# Tuning a nanobody against Gp51

One helical glutamate of the target, Gp51, stood out in the starting model: the backbone of the nanobody's CDR2 loop gathered around it with hydrogen bonds. Nothing here was measured; all structures and outcomes were computed.

Target sequence: MSILHSAILDHEQKLIVKDSLIMYVCQLQKQYFRDGGITFKEYETKMKQIEEIAENLNLKDLYKHT

Starting nanobody: EVQLVESGGGVVQPGRSLRLSCAASGFTLSDEMMHWVRQAPGKGLEWIGYILRILPPFYNPSLKSLVTISRDDSTNTLYLQMNSLRAEDTAIYYCAKAGPDTTSRYILDALDYWGKGTLVTVSS

Predicted complex (target, then binder):
């Protein structure tokens, strides 16, 4: 639980992190669905960790296209 | 106890839309990676996609244009919106999630908690 990181980042920094996490998500999706290089459990665990980072940095609204 | 109950299935005409529901109990739906899966008559299981709490849903590429997964956290309910339905979309539709201790490589083998399914028949 690290709410402090969200209070430190400005809007432009949050956008950089948002885009970086999406790029990593795309890489994980390739590793699991296309390459078969990781197990489902490894994939699920990483995805849940990315979700926790996004929540702790208050990025949720940046992933909505509104 | 984890329970998943699908509903909203029925007979629909080709070209129409249908929204399926999955009522979850015994856990908080938004804490989990939740999946939709279907099984057409005489065929194997076909993974449709998943949703998490924050990131966009991810879909089977062959179905991406036909489906939308969403969630209502206030009612602990998962949804599958299906559009432009075709006869080949006739199937039993399930919501599912993985168990806590699976080491399975494949997504369909890792899903330990399943609903009973809801039948969708696309027929004129």
């Amino acid at each position: 639980m690290s709410i402090l990181h969200s209070a430190i980042l400005d809007h432009e920094q949050k956008l950089i992190v948002k885009d970086s996490l999406i790029m990593y998500v795309c890489q994980l999706q390739k590793q699991y669905f296309r390459d078969g290089g990781i197990t489902f459990k490894e994939y699920e665990t990483k995805m849940k960790q990315i979700e926790e980072i996004a929540e702790n940095l208050n990025l949720k609204d940046l992933y909505k296209h509104t | 106890e984890v329970q998943l109950v699908e509903s909203g299935g029925g007979v629909v005409q080709p070209g129409r839309s249908l929204r399926l529901s999955c009522a979850a109990s015994g856990f908080t739906l938004s804490d989990e990676m939740m999946h939709w899966v279907r099984q057409a008559p005489g065929k194997g299981l076909e993974w449709i996609g998943y949703i998490l709490r924050i990131l966009p849903p991810f879909y089977n590429p062959s179905l991406k244009s036909l489906v939308t997964i969403s969630r209502d956290d206030s009612t602990n309910t998962l949804y599958l919106q299906m559009n432009s339905l075709r006869a080949e979309d006739t199937a039993i539709y399930y919501c599912a999630k993985a168990g806590p201790d699976t080491t399975s490589r494949y997504i369909l083998d890792a899903l330990d908690y399943w609903g009973k399914g809801t039948l969708v028949t696309v027929s004129s």

Numbering ran sequentially along each chain, without an antibody scheme. Every change was made in the binder, and each candidate was compared with the template, the best design up to that point.

## Met33→Leu + Ile54→Phe

Met33→Leu + Ile54→Phe seemed to diminish predicted affinity. In CDR1, Leu33 kept target Glu44 but lost Phe40 and Met47. In CDR2, Phe54 lost target Ala54 and Tyr63. Either loss of packing may have outweighed small gains elsewhere.

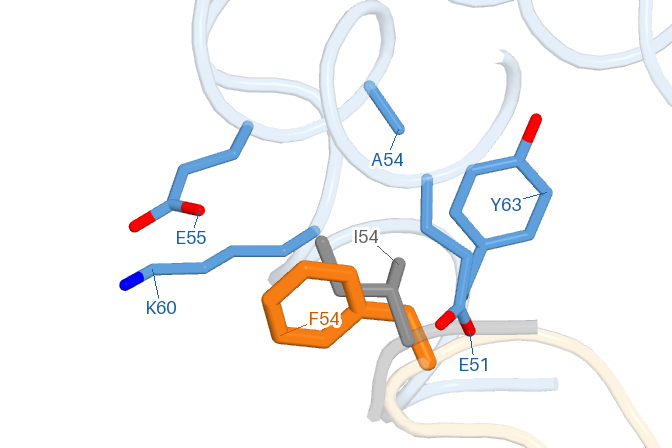
Ile54→Phe, with the old side chain gray, the new one orange, and target Glu51, Ala54, Glu55, Lys60 and Tyr63 blue. Here and below, any dashes link polar atoms that lie close in one sampled model; a bond that most other predictions lack is treated as absent in the text.

## Gly99→Glu

On a quick computational pass, Gly99→Glu seemed to hurt binding. The CDR3 glycine had grazed target Lys41, whereas glutamate found no lasting partner despite its complementary charge. The loop may have accommodated a side chain poorly here.

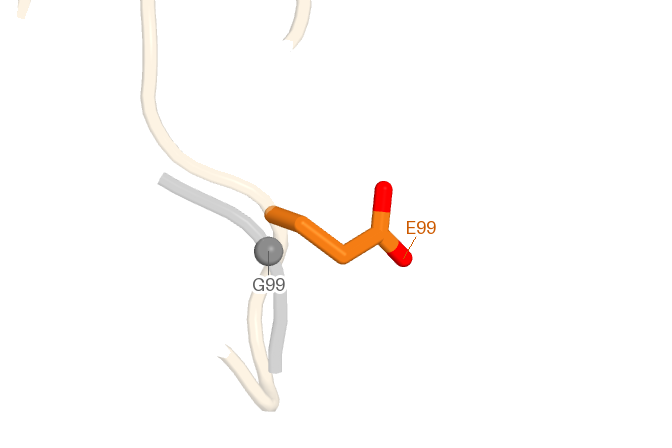
Gly99→Glu, with no target residue near enough to draw.

## Tyr106→Lys

In our computational screen, Tyr106→Lys was predicted to strengthen binding, and it entered the template. Both side chains only skimmed the target. Elsewhere in CDR3, Ala98 gained packing against target Phe40 and Thr102 a backbone hydrogen bond to target Thr39, suggesting an indirect benefit through the loop's seating.

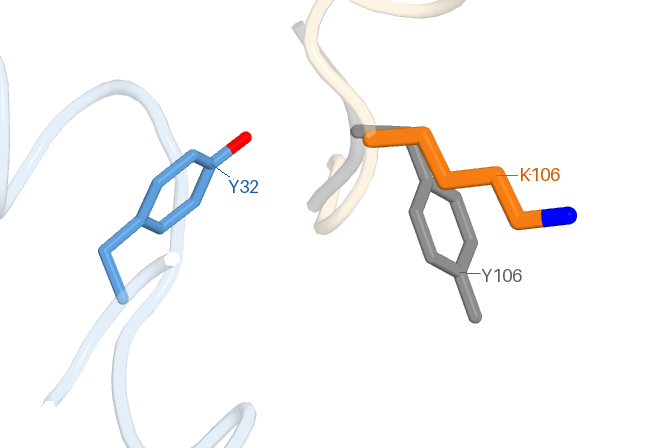
Tyr106→Lys beside target Tyr32.

## Glu32→Arg

We called Glu32→Arg a heavy loser for predicted binding. The CDR1 glutamate had formed a salt bridge with target Lys48. Arginine held no stable contact and the binder docked differently, plausibly because attraction had become repulsion.

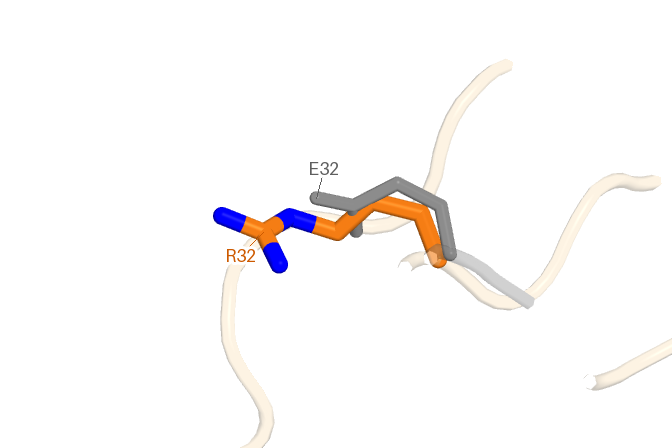
Glu32→Arg, with the old binder overlaid on the new pose and no target residue in range.

## His35→Val + Tyr50→Ala

Relative to the template, His35→Val + Tyr50→Ala made a far poorer predicted binder. His35 in CDR1 had rested against target Phe40, while Tyr50 in CDR2 had packed against and hydrogen-bonded to target Tyr43. No reliable complex emerged, perhaps because removing both rings hollowed the interface.

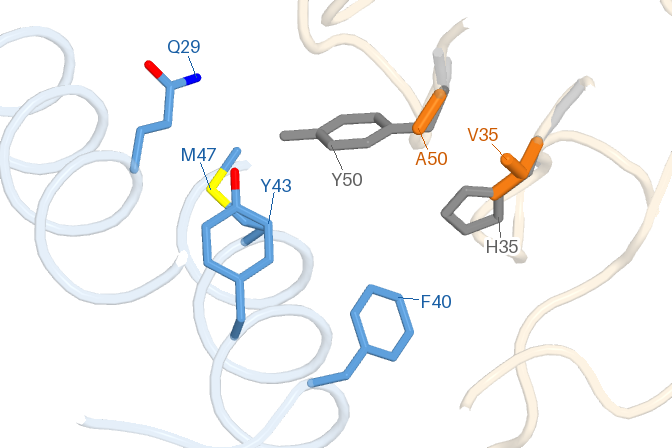
His35→Val + Tyr50→Ala overlaid on the earlier pose, near target Phe40 and Tyr43.

## Arg53→Lys + Leu55→Ile + Gly99→Asp

Arg53→Lys + Leu55→Ile + Gly99→Asp appeared to lower modelled affinity. In CDR2, Lys53 kept the salt bridge to target Glu55, and Ile55 reached target Val25, Met47 and Ile50. Asp99, however, lost the backbone hydrogen bond that glycine made to target Lys41 in this template, and neighbouring CDR3 bonds shifted. Given Gly99→Glu, aspartate was the likeliest culprit, though not tested alone.

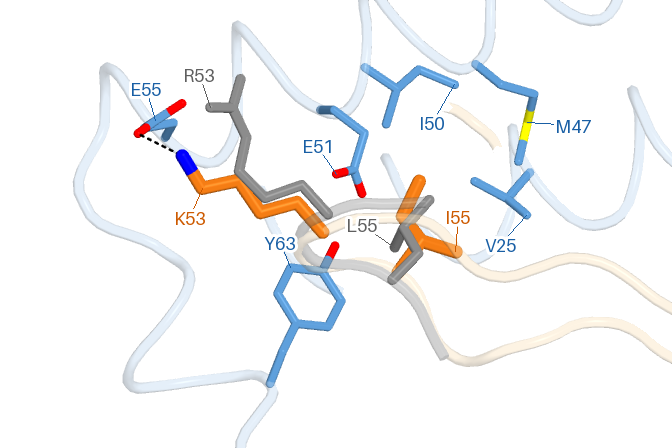
Arg53→Lys and Leu55→Ile with target Val25, Met47, Glu51 and Glu55.

## Arg53→Lys + Ile54→Leu + Pro100→Asp

At a glance, Arg53→Lys + Ile54→Leu + Pro100→Asp seemed to help predicted binding, and all were carried forward. Lys53 and Leu54 preserved their backbone bonds to target Glu51, and binder Leu55 gained target Val25. Leu54 lost target Lys60 and Tyr63, while Asp100 in CDR3 stayed peripheral. These contacts did not clearly explain the gain.

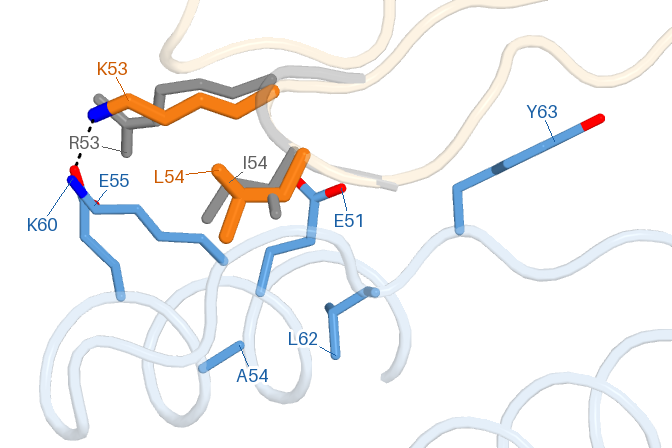
Arg53→Lys and Ile54→Leu with target Glu51, Ala54 and Glu55.

## Met33→Leu

Our screen predicted that Met33→Leu alone would weaken binding. Leucine retained target Phe40 and Glu44 but lost Tyr43 and Met47. Methionine's longer, unbranched chain probably reached further across this helical face.

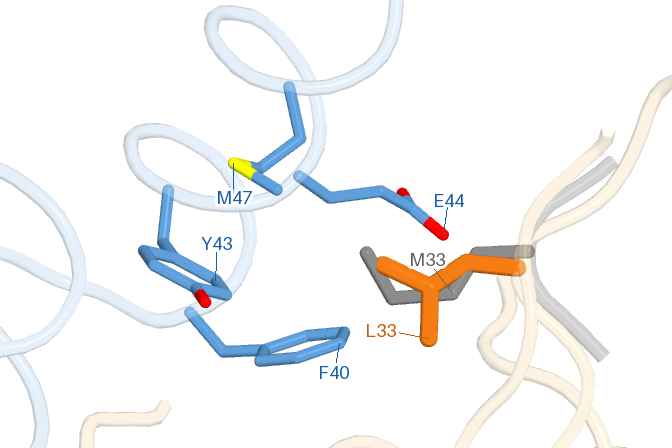
Met33→Leu against target Phe40, Tyr43, Glu44 and Met47.

## Lys53→Arg + Phe58→Val + Asp100→Pro

We judged Lys53→Arg + Phe58→Val + Asp100→Pro neutral for predicted binding, and the template stood. Arg53 kept the salt bridge and Pro100 remained marginal. In CDR2, Val58 lost target Gln29 but held Phe33, possibly the more useful contact.

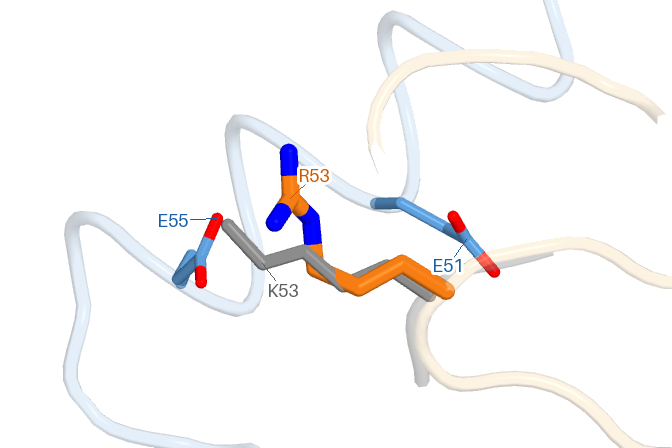
Lys53→Arg beside target Glu51 and Glu55.

## Glu32→Asn + Tyr50→Asn + Lys53→Glu

Compared with the template, Glu32→Asn + Tyr50→Asn + Lys53→Glu gave a much poorer modelled binder. Asn32 lost the bridge to target Lys48, and Asn50 still hydrogen-bonded to target Tyr43 but no longer packed there. Glu53 traded its salt bridge for likely repulsion from target Glu51 and Glu55. Each could have contributed.

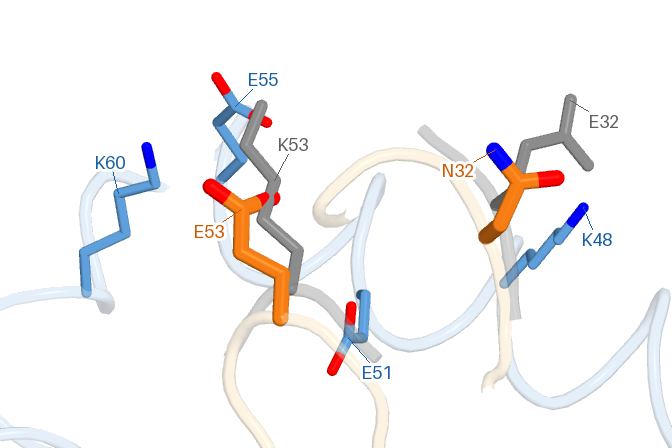
Glu32→Asn and Lys53→Glu with target Lys48, Glu51 and Glu55.

## Leu52→Arg + Lys53→Pro

Leu52→Arg + Lys53→Pro seemed to diminish computed affinity sharply, leaving no trustworthy docking. Leu52 in CDR2 had lain against target Met47 and Glu51. Arginine may have crowded that spot, while proline removed both a positive charge and a backbone hydrogen-bond donor.

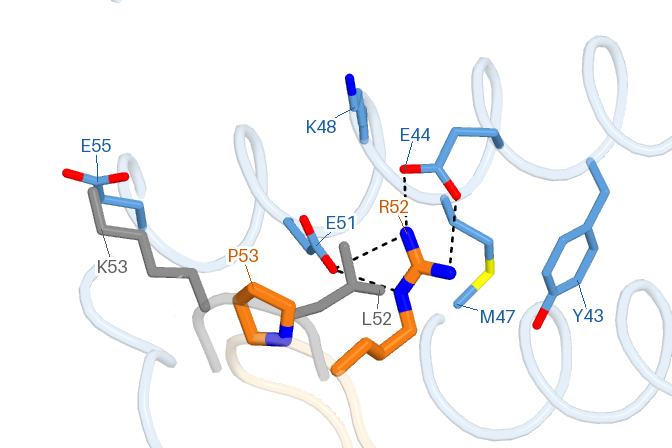
Leu52→Arg + Lys53→Pro near target Met47, Glu51 and Glu55.

## Leu52→Tyr

A quick computational look at Leu52→Tyr suggested badly impaired binding. The binder could not be placed with confidence, so the space beside target Met47 and Glu51 probably suited leucine's shape better than a large ring.

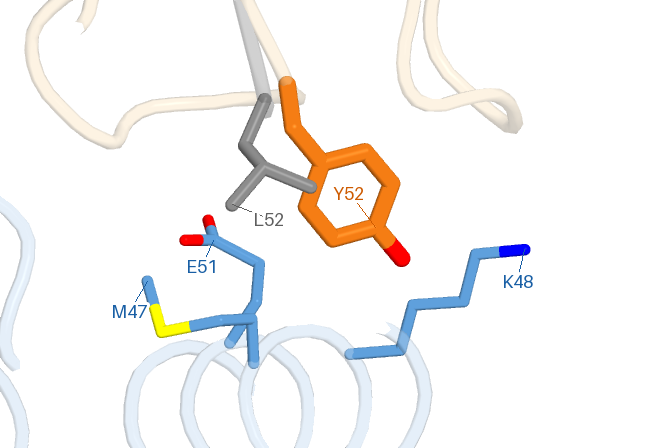
Leu52→Tyr near target Met47, Lys48 and Glu51.

## Asp31→Trp + Leu54→Arg + Leu55→Arg

In the screen, Asp31→Trp + Leu54→Arg + Leu55→Arg was predicted to weaken binding greatly, with no dependable complex. Asp31 in CDR1 had been peripheral, but the leucines had covered target Val25, Glu51, Ala54 and Glu55. Despite its acids, this patch may have needed nonpolar packing more than added charge.

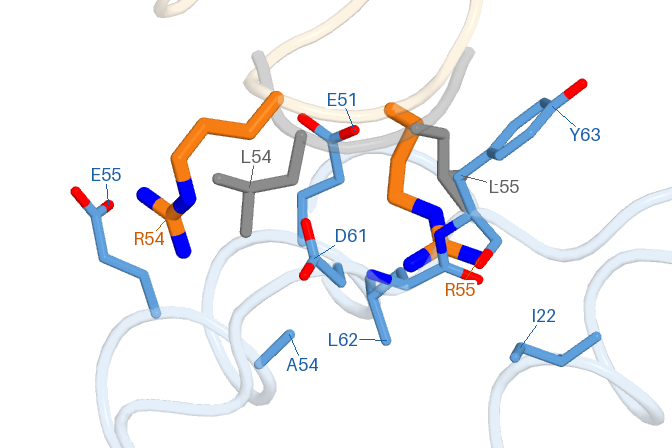
Leu54→Arg and Leu55→Arg overlaid on the earlier pose, near target Glu51, Ala54 and Glu55.

## Asp31→Lys

We rated Asp31→Lys neutral for modelled binding and kept the template. Either residue merely brushed target Lys48, which probably explained why reversing the charge mattered so little.

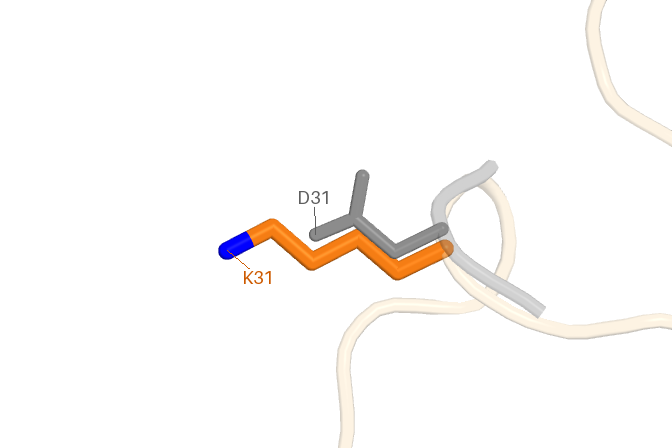
Asp31→Lys, with no target residue close enough to show.

## Leu55→Ile + Arg105→Leu

Relative to the template, Leu55→Ile + Arg105→Leu made a better predicted binder, and both were kept. Ile55 added hydrophobic contact with target Met47 and Leu62, while binder Leu54 gained a backbone-to-backbone bond with that same Leu62. In CDR3, Leu105 exchanged hydrogen bonds to target Gly36 and Ile38 for packing against Thr39. The credit could not be divided.

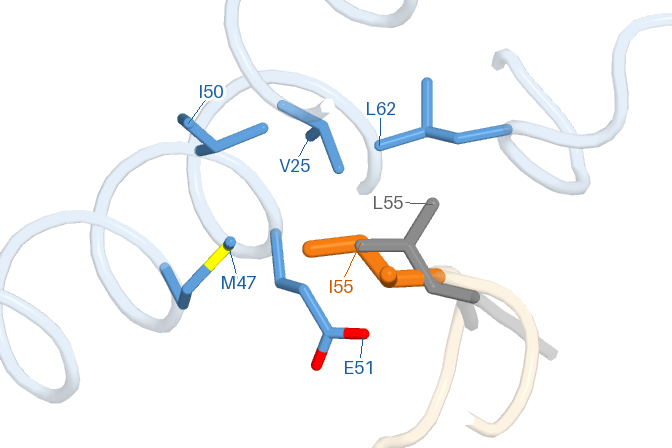
Leu55→Ile among target Val25, Met47, Ile50, Glu51 and Leu62.

## Asp31→Leu + Leu52→Ser + Ala110→Gly

Asp31→Leu + Leu52→Ser + Ala110→Gly appeared to cut predicted affinity severely, and no convincing pose remained. Position 31 had been marginal, so suspicion fell on trimming Leu52, beside target Met47, and Ala110 in CDR3, beside target Phe40.

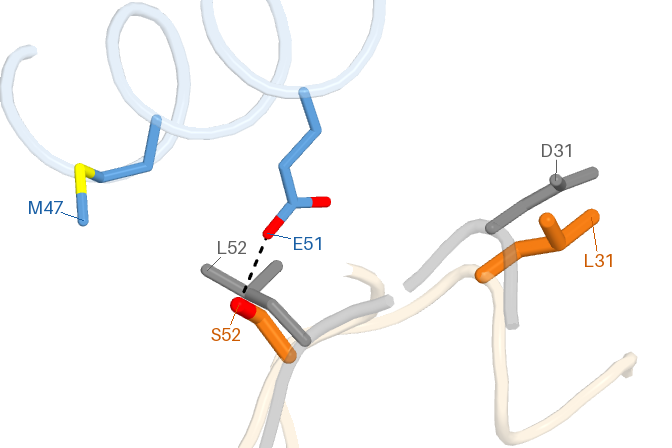
Asp31→Leu and Leu52→Ser with target Met47 and Glu51.

## Tyr50→Trp + Thr102→Leu + Ile107→Arg

On a quick pass, Tyr50→Trp + Thr102→Leu + Ile107→Arg seemed to hurt predicted binding greatly, leaving the docking uncertain. Thr102 had made little contact, but Ile107 in CDR3 had nestled among target Tyr32, Phe33 and Phe40. A charge there, or extra bulk at position 50 against target Tyr43, may have disrupted the aromatic patch.

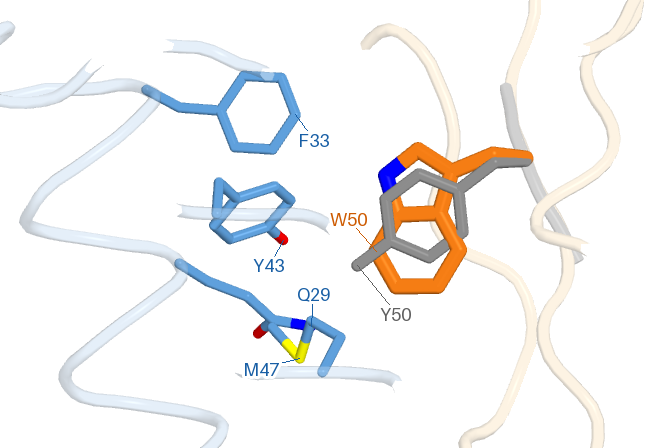
Tyr50→Trp overlaid on the earlier pose, near target Phe33 and Tyr43.

## Lys53→Arg + Leu54→Val + Asp100→Pro

Our screen predicted much weaker binding for Lys53→Arg + Leu54→Val + Asp100→Pro. Val54 lost target Ala54, Asp61 and the backbone bond to Leu62, which binder Ile55 also released. The other changes had appeared in a neutral candidate, implicating the shorter valine without isolating it.

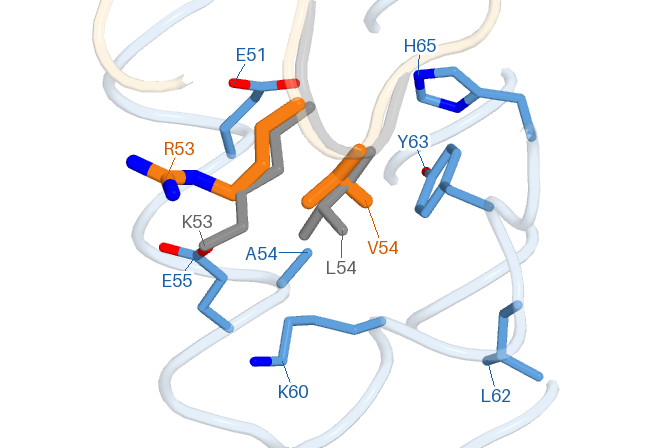
Lys53→Arg and Leu54→Val with target Glu51, Ala54, Glu55 and Leu62.

## Ile55→Tyr + Pro56→Phe + Leu105→Trp

We called Ile55→Tyr + Pro56→Phe + Leu105→Trp a loser by a wide margin for computed binding. Tyr55 touched only target Ile50, losing its backbone bond to Glu51, and Phe56 gave up proline's packing against target Leu62 and Tyr63. Trp105 stayed engaged, so the larger CDR2 rings were the likelier trouble.

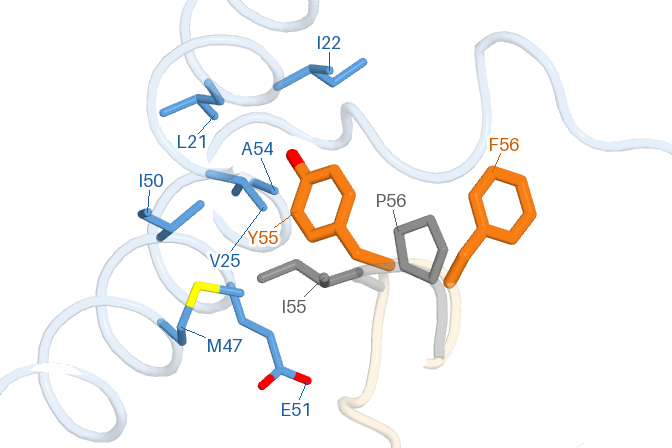
Ile55→Tyr and Pro56→Phe near target Val25, Met47, Ile50 and Glu51.

## The final design

The best design combined Arg53→Lys + Ile54→Leu + Leu55→Ile + Pro100→Asp + Arg105→Leu + Tyr106→Lys and was predicted to bind far better than the start, with a confidently modelled interface.

Final sequence: EVQLVESGGGVVQPGRSLRLSCAASGFTLSDEMMHWVRQAPGKGLEWIGYILKLIPPFYNPSLKSLVTISRDDSTNTLYLQMNSLRAEDTAIYYCAKAGDDTTSLKILDALDYWGKGTLVTVSS

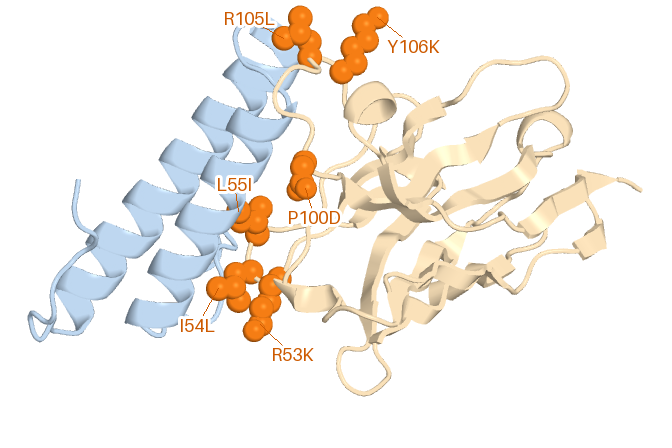
The final complex, with the target pale blue, the binder pale orange and the changed side chains as orange spheres.

## What Gp51 wanted from a binder

Around target Glu51, the predictions favored backbone hydrogen bonds from binder positions 53 to 55, supported by medium-sized aliphatic side chains: Leu52, Leu54 and Ile55. The latter two, with Pro56, engaged target Leu62. Over target Phe33, Phe40 and Tyr43, they favored close packing from the binder's flexible Met33, the rings of His35, Trp47 and Tyr50, and nonpolar Ile107 and Ala110.

Charge was favored where it had a partner: an acid at binder position 32 for target Lys48, and lysine or arginine at 53 for target Glu55. The predictions argued against reversing those charges, placing an acid at Gly99 or putting tyrosine at 52. On evidence from combined changes, they also discouraged aromatics or arginine at 54 and 55, valine at 54, and arginine at 107.